# Editing an antibody Fv against a DUF423 protein

An arginine ringed by three antibody glutamates marks this site on a DUF423 domain-containing protein from Neoptera. All structures and binding outcomes here are computed, and none has been checked by experiment.

Target sequence: MSSGEVSGVGSFFNYVLFTNPITTSTTNALFSLTGISSITPKSETRIIQMAPDPLWKLAGNSGYLVKAAGASGALAVILGAYGAHTILPDKEKDEATKRAFQTANTYHSMHSLALLGAPLCRYPALTGGLMSLGIFMFCGTIYYAAVTGDNRLRKLTPVGGTCFILGWLSMVL

Starting Fv: VH: QVQLQESGAEVMKPGASVKISCKATGYSITGYNTEWMKQRPGGGLEYIGEIFAQQGIIYYNEKFKGKATFTADTSSNTAYMQLSSLTSEDSAVYYCARDDFFTSYWGQGTTLTVSS VL: DIELTQSPATLSVTPGDSVSLSCRASQSVKKAVHWYQQKSHEPPRLLIKYTDYLQSGIPSRFSGSGSGTDFTLSINSVETEDFGMYFCGQEKQVVITFGGGTKLEIK

In silico complex, binder last:
């Protein structure tokens, strides 16, 4: 990405040829005698070439989704480590619970990346909301069941999965 | 309008395999877990396991591991349970169910008879 | 696995009586107990979810109570259509388990 400034080279040539005091004074003097303003085109509306905004600024009002993706991704790594050291070695947990935890952690990481992409979408709030709700209801419910042994929330897991599907589809809009 | 229609009764020989279907109408099987239950003569109910077809999350009760296999065909909105290596102990009525946070819906049951 | 013990195994009553069916869990299931009715040649029908949430379409004479390990299904003024089998089931753990059932029969 160019951090470029307004080009000084163009300004230098414009000064030497067109805007220096000698050229300008002579032209203005002639027009003063005729009652006509300067013949220099006053599209001296300068065209200023500005450096493109950095990508993090271009997220605009959707920058909170990048922050949310960062926080969610960090949590996914932490919960992955917790899974490897606490959930998977626990001989009292059944294998289905361990597999579900691993699936939830994979989806958590994957959809944290999807959240990172939400500001690029036509409807960032819709995509980000669906991805966030999916993480909470799919991954969160599986994590909750695995940690506590309480399966009351597992019926919400499919709703979370549906939110993920709708979130991905919303990127096509 | 939610209905679960199971395949018809089966009479099988020991050692065979059978595949029971559960066709859902009024909802998509990708939005809910499909549970499977066994009820032997005498009325006892046993949970076999469940499938979340959307992401392929499957749980089997340890008692039924190696006996039952769950699959789903989302294009036909149908869940399947295959029972392998049939014995007389597998003679029962088998139910599929959609059990969500608020309520449940059960199929009509599939009677399996395994006779030598 | 969490075992559910239902008592009594059979309950003989006259229509109009009020009855209570017991379900006891081998360990705490908090409130994750459901009650089902099953009539001959029919699938189970959910009556009460999560101990005390009466299902839509189920008469108000049915109610549930309990917490932890002891749960009760109550039927005020039993009607002739209420006779059949009643099961409790727990959903605290991934492996759902059911009680052995209570047969409610006409005296």
């Amino acid at each position: 990405m160019s951090s470029g400034e307004v080009s000084g080279v163009g300004s230098f040539f414009n000064y030497v040829l067109f805007t220096n005091p000698i050229t300008t004074s002579t032209t203005n003097a002639l027009f003063s005698l005729t009652g006509i303003s300067s013949i220099t085109p006053k599209s001296e509306t300068r065209i200023i070439q500005m450096a493109p905004d950095p990508l993090w600024k271009l997220a605009g009002n959707s920058g909170y989704l990048v922050k949310a993706a960062g926080a969610s991704g960090a949590l996914a790594v932490i919960l992955g480590a917790y899974g490897a050291h606490t959930i998977l070695p626990d001989k009292e947990k059944d294998e289905a619970t361990k597999r579900a935890f691993q699936t939830a952690n994979t989806y958590h990481s994957m959809h944290s990346l999807a959240l990172l992409g939400a500001p690029l979408c036509r409807y960032p709030a819709l995509t980000g909301g669906l991805m966030s709700l999916g993480i909470f209801m799919f991954c969160g419910t599986i994590y909750y069941a695995a940690v506590t042994g309480d399966n009351r929330l597992r019926k919400l897991t499919p709703v979370g999965g549906t939110c993920f599907i709708l979130g991905w589809l919303s990127m096509v809009l | 309008q939610v209905q679960l229609q199971e395949s018809g009764a089966e009479v099988m020989k020991p050692g065979a395999s059978v595949k029971i279907s559960c066709k859902a109408t009024g909802y998509s099987i990708t939005g809910y877990n499909t549970e499977w239950m066994k009820q032997r003569p005498g009325g006892g109910l046993e949970y076999i396991g469940e499938i979340f077809a959307q992401q392929g999350i499957i749980y089997y009760n340890e008692k039924f591991k190696g006996k039952a296999t769950f699959t789903a065909d989302t294009s036909s909105n149908t869940a399947y349970m295959q029972l392998s290596s049939l014995t007389s102990e597998d003679s029962a009525v088998y139910y599929c169910a959609r059990d969500d946070f608020f309520t449940s819906y059960w199929g009509q049951g599939t009677t399996l008879t395994v006779s030598s | 696995d969490i075992e559910l013990t239902q008592s009594p195994a059979t309950l003989s009553v006259t229509p109009g009586d009020s009855v209570s069916l017991s379900c006891r869990a081998s360990q705490s299931v908090k409130k994750a107990v459901h009650w089902y009715q099953q009539k001959s040649h029919e699938p189970p029908r959910l009556l009460i979810k999560y101990t005390d949430y009466l299902q839509s379409g189920i008469p108000s004479r049915f109610s549930g109570s309990g917490s932890g390990t002891d749960f009760t299904l109550s039927i005020n003024s039993v009607e002739t259509e209420d006779f059949g089998m009643y099961f409790c089931g727990q959903e605290k753990q991934v492996v759902i388990t059911f009680g052995g059932g209570t047969k409610l029969e006409i005296k």

Numbering runs sequentially along each chain. That arginine, target R154, initially forms salt bridges with heavy-chain E35 and E50 and light-chain E91. Target R152 and K155 add more positive charge, while the Fv's CDR-H2 loop covers a largely nonpolar patch around target F138 and P158.

## Heavy-chain F52→W and F101→E

Does this candidate enhance binding? No, it reduces predicted binding and is dropped. Heavy-chain F52 rests against target F138, T157 and P158, while heavy-chain F101 grazes target R152 and K155. The candidate cannot be placed reliably, so its contacts offer no explanation.

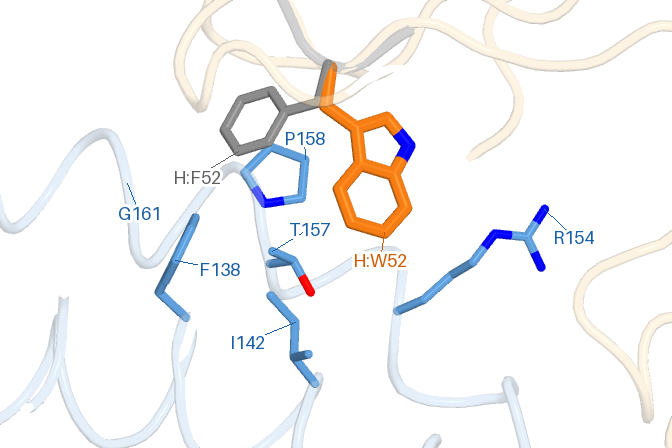
Heavy-chain F52→W is overlaid on the earlier pose, with the old side chain gray, the new one orange, and target residues including F138, T157 and P158 blue. Dashes in these pictures mark polar contacts in a single prediction; the text goes by what most predictions agree on, which may be fewer bonds.

## Heavy-chain Q55→S and I57→V

Are these edits likely to strengthen binding? No, they are predicted to weaken it, and the starting design stays. Both original side chains touch target F138, with the glutamine also reaching Y107 and the isoleucine T103. Shortening both may leave this patch poorly covered, but the new pose is too uncertain to tell.

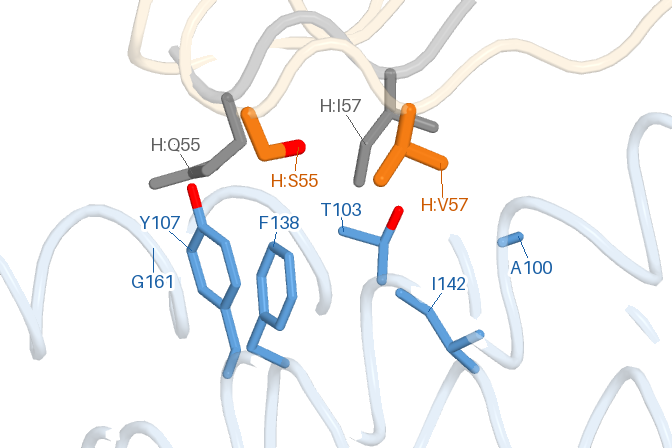
Heavy-chain Q55→S and I57→V appear with target T103, Y107 and F138.

## Heavy-chain Q55→A and F101→L

Is binding impaired by this pair? Not at all; predicted binding is enhanced, and both edits carry forward. The alanine keeps target F138 but gives up Y107, and heavy-chain I57 loses its packing against F138. The leucine settles against target K155 and L156, where phenylalanine made only glancing contact with R152 and K155. A better fit there may outweigh the losses, though neither edit is tested alone.

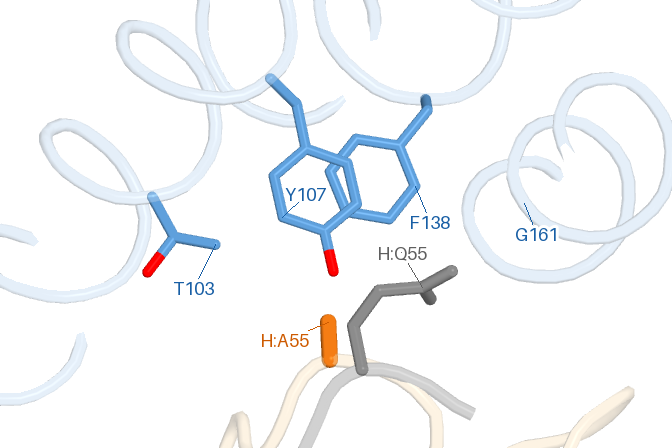
Heavy-chain Q55→A appears with target Y107 and F138.

## Heavy-chain Q54→L

Does leucine here enhance binding? No, predicted binding falls far below the best design so far, so glutamine stays. Heavy-chain Q54 lies against target G161, and in the starting design it also hydrogen-bonds to T162. Leucine yields no dependable pose, perhaps because this spot suits a polar amide better than a branched hydrocarbon.

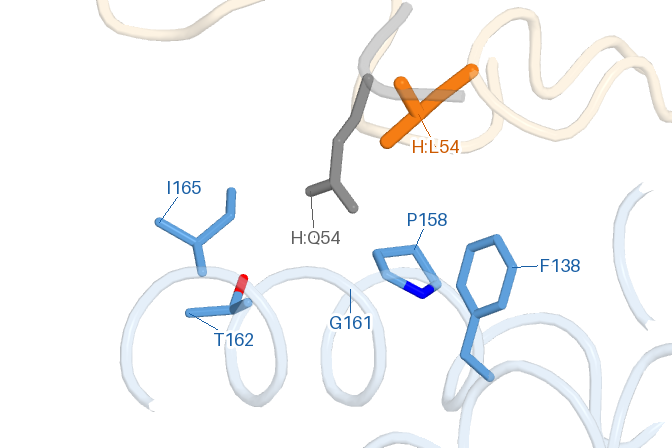
Heavy-chain Q54→L appears with target G161, T162 and I165.

## Light-chain E91→D and K92→Y

Is this pair likely to strengthen binding? Yes, that is the prediction, and both edits are kept. The shorter aspartate retains the salt bridge to target K155 but loses the one to R154. The lysine only brushed target D150, whereas tyrosine lies against R152. An aromatic ring plausibly suits that arginine better than another positive charge, although the credit cannot be divided.

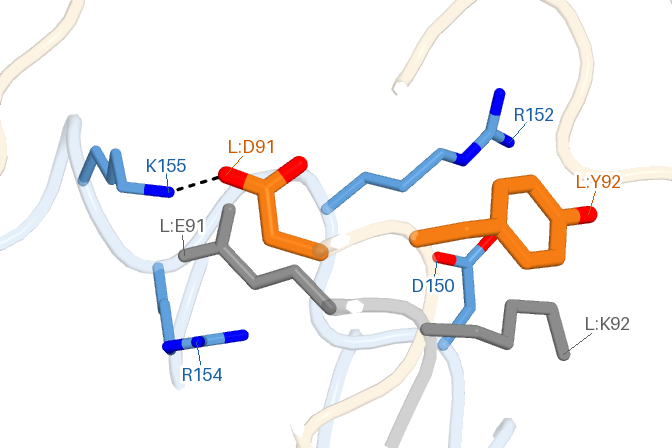
Light-chain E91→D and K92→Y appear with target D150, R152, R154 and K155.

## Light-chain K31→N

Is binding impaired by this edit? Not at all; predicted binding is greatly enhanced, giving a new best design so far. The lysine had no steady partner, while asparagine hydrogen-bonds to target R152. The gain belongs to this edit alone, and probably reflects both the new bond and less repulsion near the arginine.

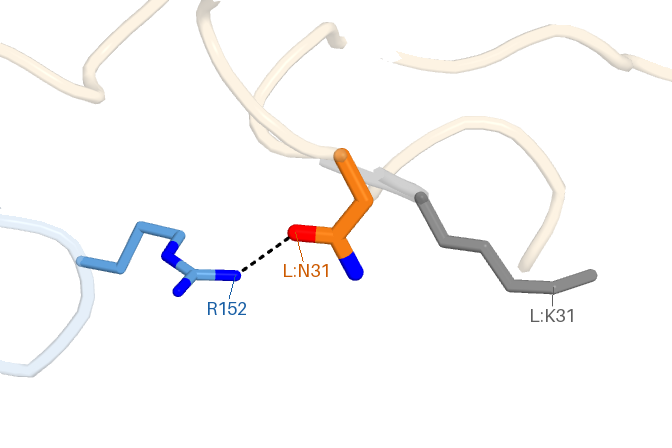
Light-chain K31→N appears with target R152.

## Heavy-chain F52→W and A55→V

Do these edits enhance binding? No, they reduce modelled binding, and neither is kept. Tryptophan covers target F138, T157 and P158 as phenylalanine did, and valine, like alanine, touches F138. Meanwhile, heavy-chain Q54 loses contact with target I165. The extra bulk finds no new partners and may nudge the loop out of place.

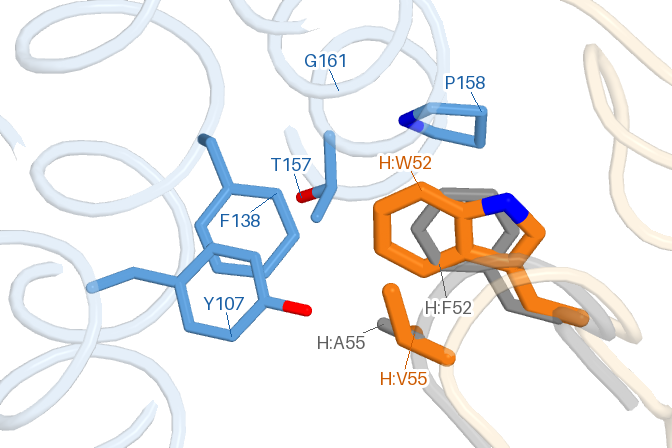
Heavy-chain F52→W and A55→V appear with target F138, T157 and P158.

## Light-chain A32→Y and Y92→R

Are these edits expected to strengthen binding? No, they are predicted to weaken it greatly, and the candidate is discarded. Light-chain Y32 keeps alanine's contact with target R152 and adds packing and a hydrogen bond to D150. Light-chain R92 forms a salt bridge with target D150 but loses the R152 contact and the backbone hydrogen bond to N151. Light-chain Q93 and V94 also lose their backbone hydrogen bonds to target R154, suggesting that the gains cannot offset a displaced CDR-L3.

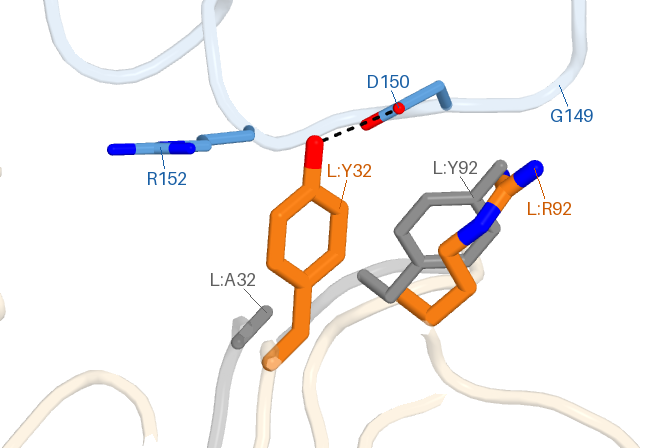
Light-chain A32→Y and Y92→R appear with target D150 and R152.

## Heavy-chain F52→R and light-chain Y92→Q

Is binding impaired by these edits? Yes, severely in the prediction, so both rings stay. Arginine brings charge to the nonpolar patch at target F138 and P158, and glutamine removes the ring lying against target D150 and R152. Either could be costly, but there is no reliable pose to confirm it.

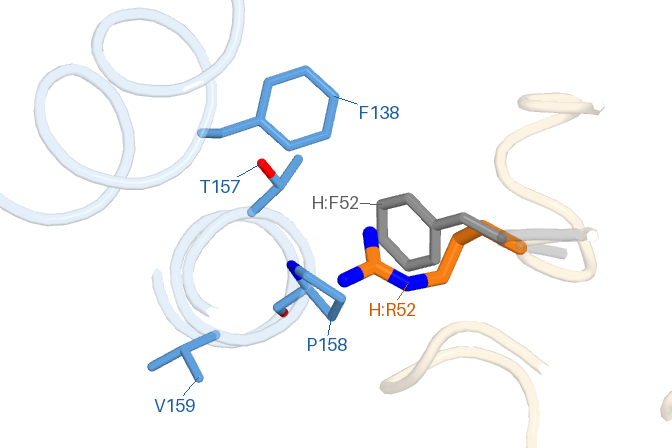
Heavy-chain F52→R is overlaid on the earlier pose beside target F138, T157 and P158.

## Heavy-chain I57→K and light-chain Y92→F

Does this pair enhance binding? No, it sharply reduces predicted binding and is set aside. The isoleucine lightly touches target A100, F138 and I142, all nonpolar, and the candidate has no trustworthy pose. Placing lysine among them seems a likelier problem than removing the tyrosine's hydroxyl, though this candidate cannot separate the two.

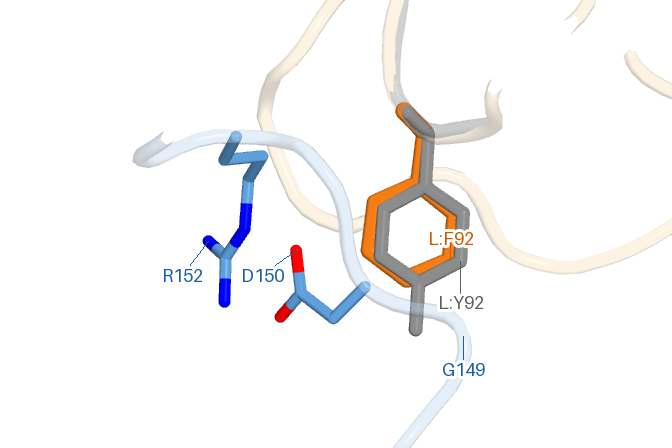
Light-chain Y92→F is overlaid on the earlier pose beside target D150 and R152.

## Heavy-chain F52→M and D100→R

Are these edits likely to strengthen binding? No, modelled binding is far weaker, and neither carries forward. Methionine replaces the flat ring on target F138 and P158 with a flexible chain, while arginine reverses a charge at the edge of target K155. Looser packing and repulsion are both plausible, but the new contacts cannot be modelled with confidence.

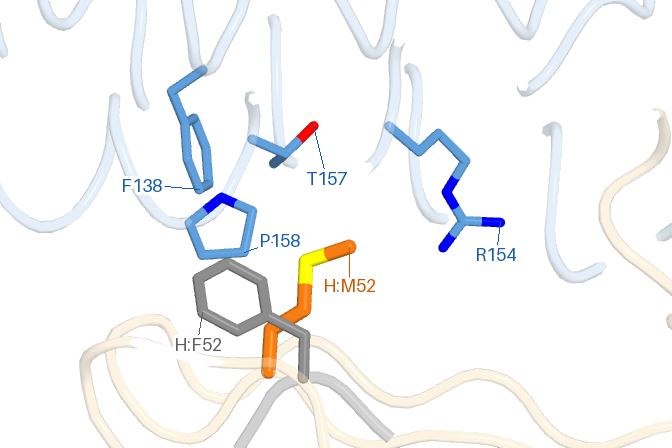
Heavy-chain F52→M appears with target F138, T157 and P158.

## Heavy-chain F52→L and light-chain Y92→F

Is binding impaired in this candidate? No, predicted binding is roughly preserved, and the best design so far stands. Leucine keeps target T157 and P158 but loses F138. Phenylalanine reproduces tyrosine's contacts with target D150, N151 and R152. The hydroxyl therefore looks dispensable, which points to heavy-chain I57→K as the problem in the earlier pairing.

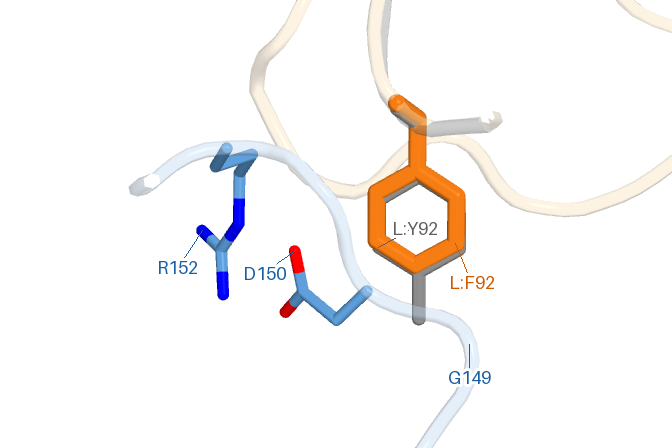
Light-chain Y92→F appears with target G149, D150 and R152.

## Light-chain Y92→D

Does aspartate here enhance binding? No, computed binding drops steeply, so tyrosine stays. Aspartate merely skims target R152, losing the ring's packing and the backbone bond to N151. Heavy-chain packing against target A96, K155 and I165 also disappears. A short acid apparently cannot replace a broad ring, and target D150 may repel it.

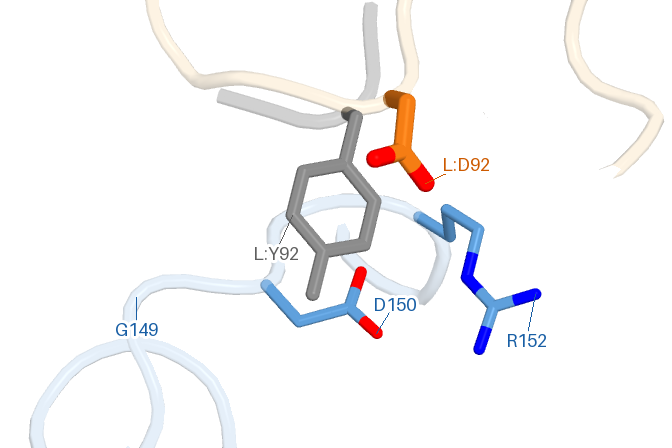
Light-chain Y92→D appears with target D150 and R152.

## Heavy-chain N33→F and light-chain Q93→E

Is this pair likely to strengthen binding? Yes, predicted binding improves, and both edits are kept. Phenylalanine presses against target P158, which asparagine hardly reached. Heavy-chain I57 regains target F138, while heavy-chain F52 loses target T157. The glutamate gives up a backbone hydrogen bond to target R154 and makes only faint contacts. Better nonpolar coverage may explain the gain, though added negative charge near this basic site could also help.

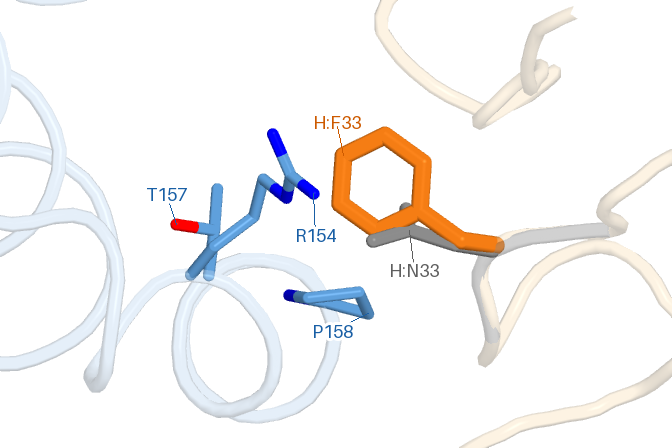
Heavy-chain N33→F appears with target R154, T157 and P158.

## The final design

This last candidate is the best overall, with far better predicted binding than the start and a confidently modelled interface. It carries heavy-chain N33→F, Q55→A and F101→L, and light-chain K31→N, E91→D, K92→Y and Q93→E.

Final Fv: VH: QVQLQESGAEVMKPGASVKISCKATGYSITGYFTEWMKQRPGGGLEYIGEIFAQAGIIYYNEKFKGKATFTADTSSNTAYMQLSSLTSEDSAVYYCARDDLFTSYWGQGTTLTVSS VL: DIELTQSPATLSVTPGDSVSLSCRASQSVKNAVHWYQQKSHEPPRLLIKYTDYLQSGIPSRFSGSGSGTDFTLSINSVETEDFGMYFCGQDYEVVITFGGGTKLEIK

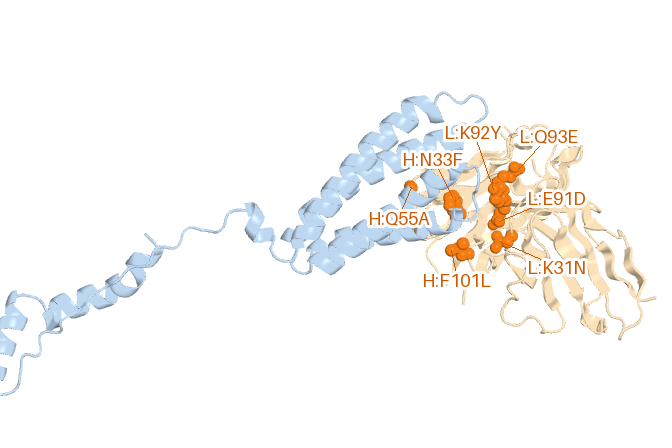
The final complex shows the target in pale blue, the Fv in pale orange, and side chains that differ from the start as orange spheres.

## What does this target want from a binder?

Around target R152, the predictions favor neutral partners: a hydrogen-bonding asparagine at light-chain 31 and an aromatic ring at light-chain 92. Target R154 and K155 pair with acids, supplied by heavy-chain E35, E50 and D99, which no candidate edits.

Over target F138 and P158, the predictions favor nonpolar heavy-chain side chains: phenylalanine at 33, phenylalanine or perhaps leucine at 52, alanine at 55 and isoleucine at 57. Heavy-chain Q54 and L101 extend the interface to target I165 and L156, respectively.

Single edits argue against leucine at heavy-chain 54, lysine at light-chain 31 and aspartate at light-chain 92. Less certainly, paired edits argue against extra bulk in CDR-H2, new positive charges at the interface, and anything that costs CDR-L3 its backbone hydrogen bonds to both target N151 and R154.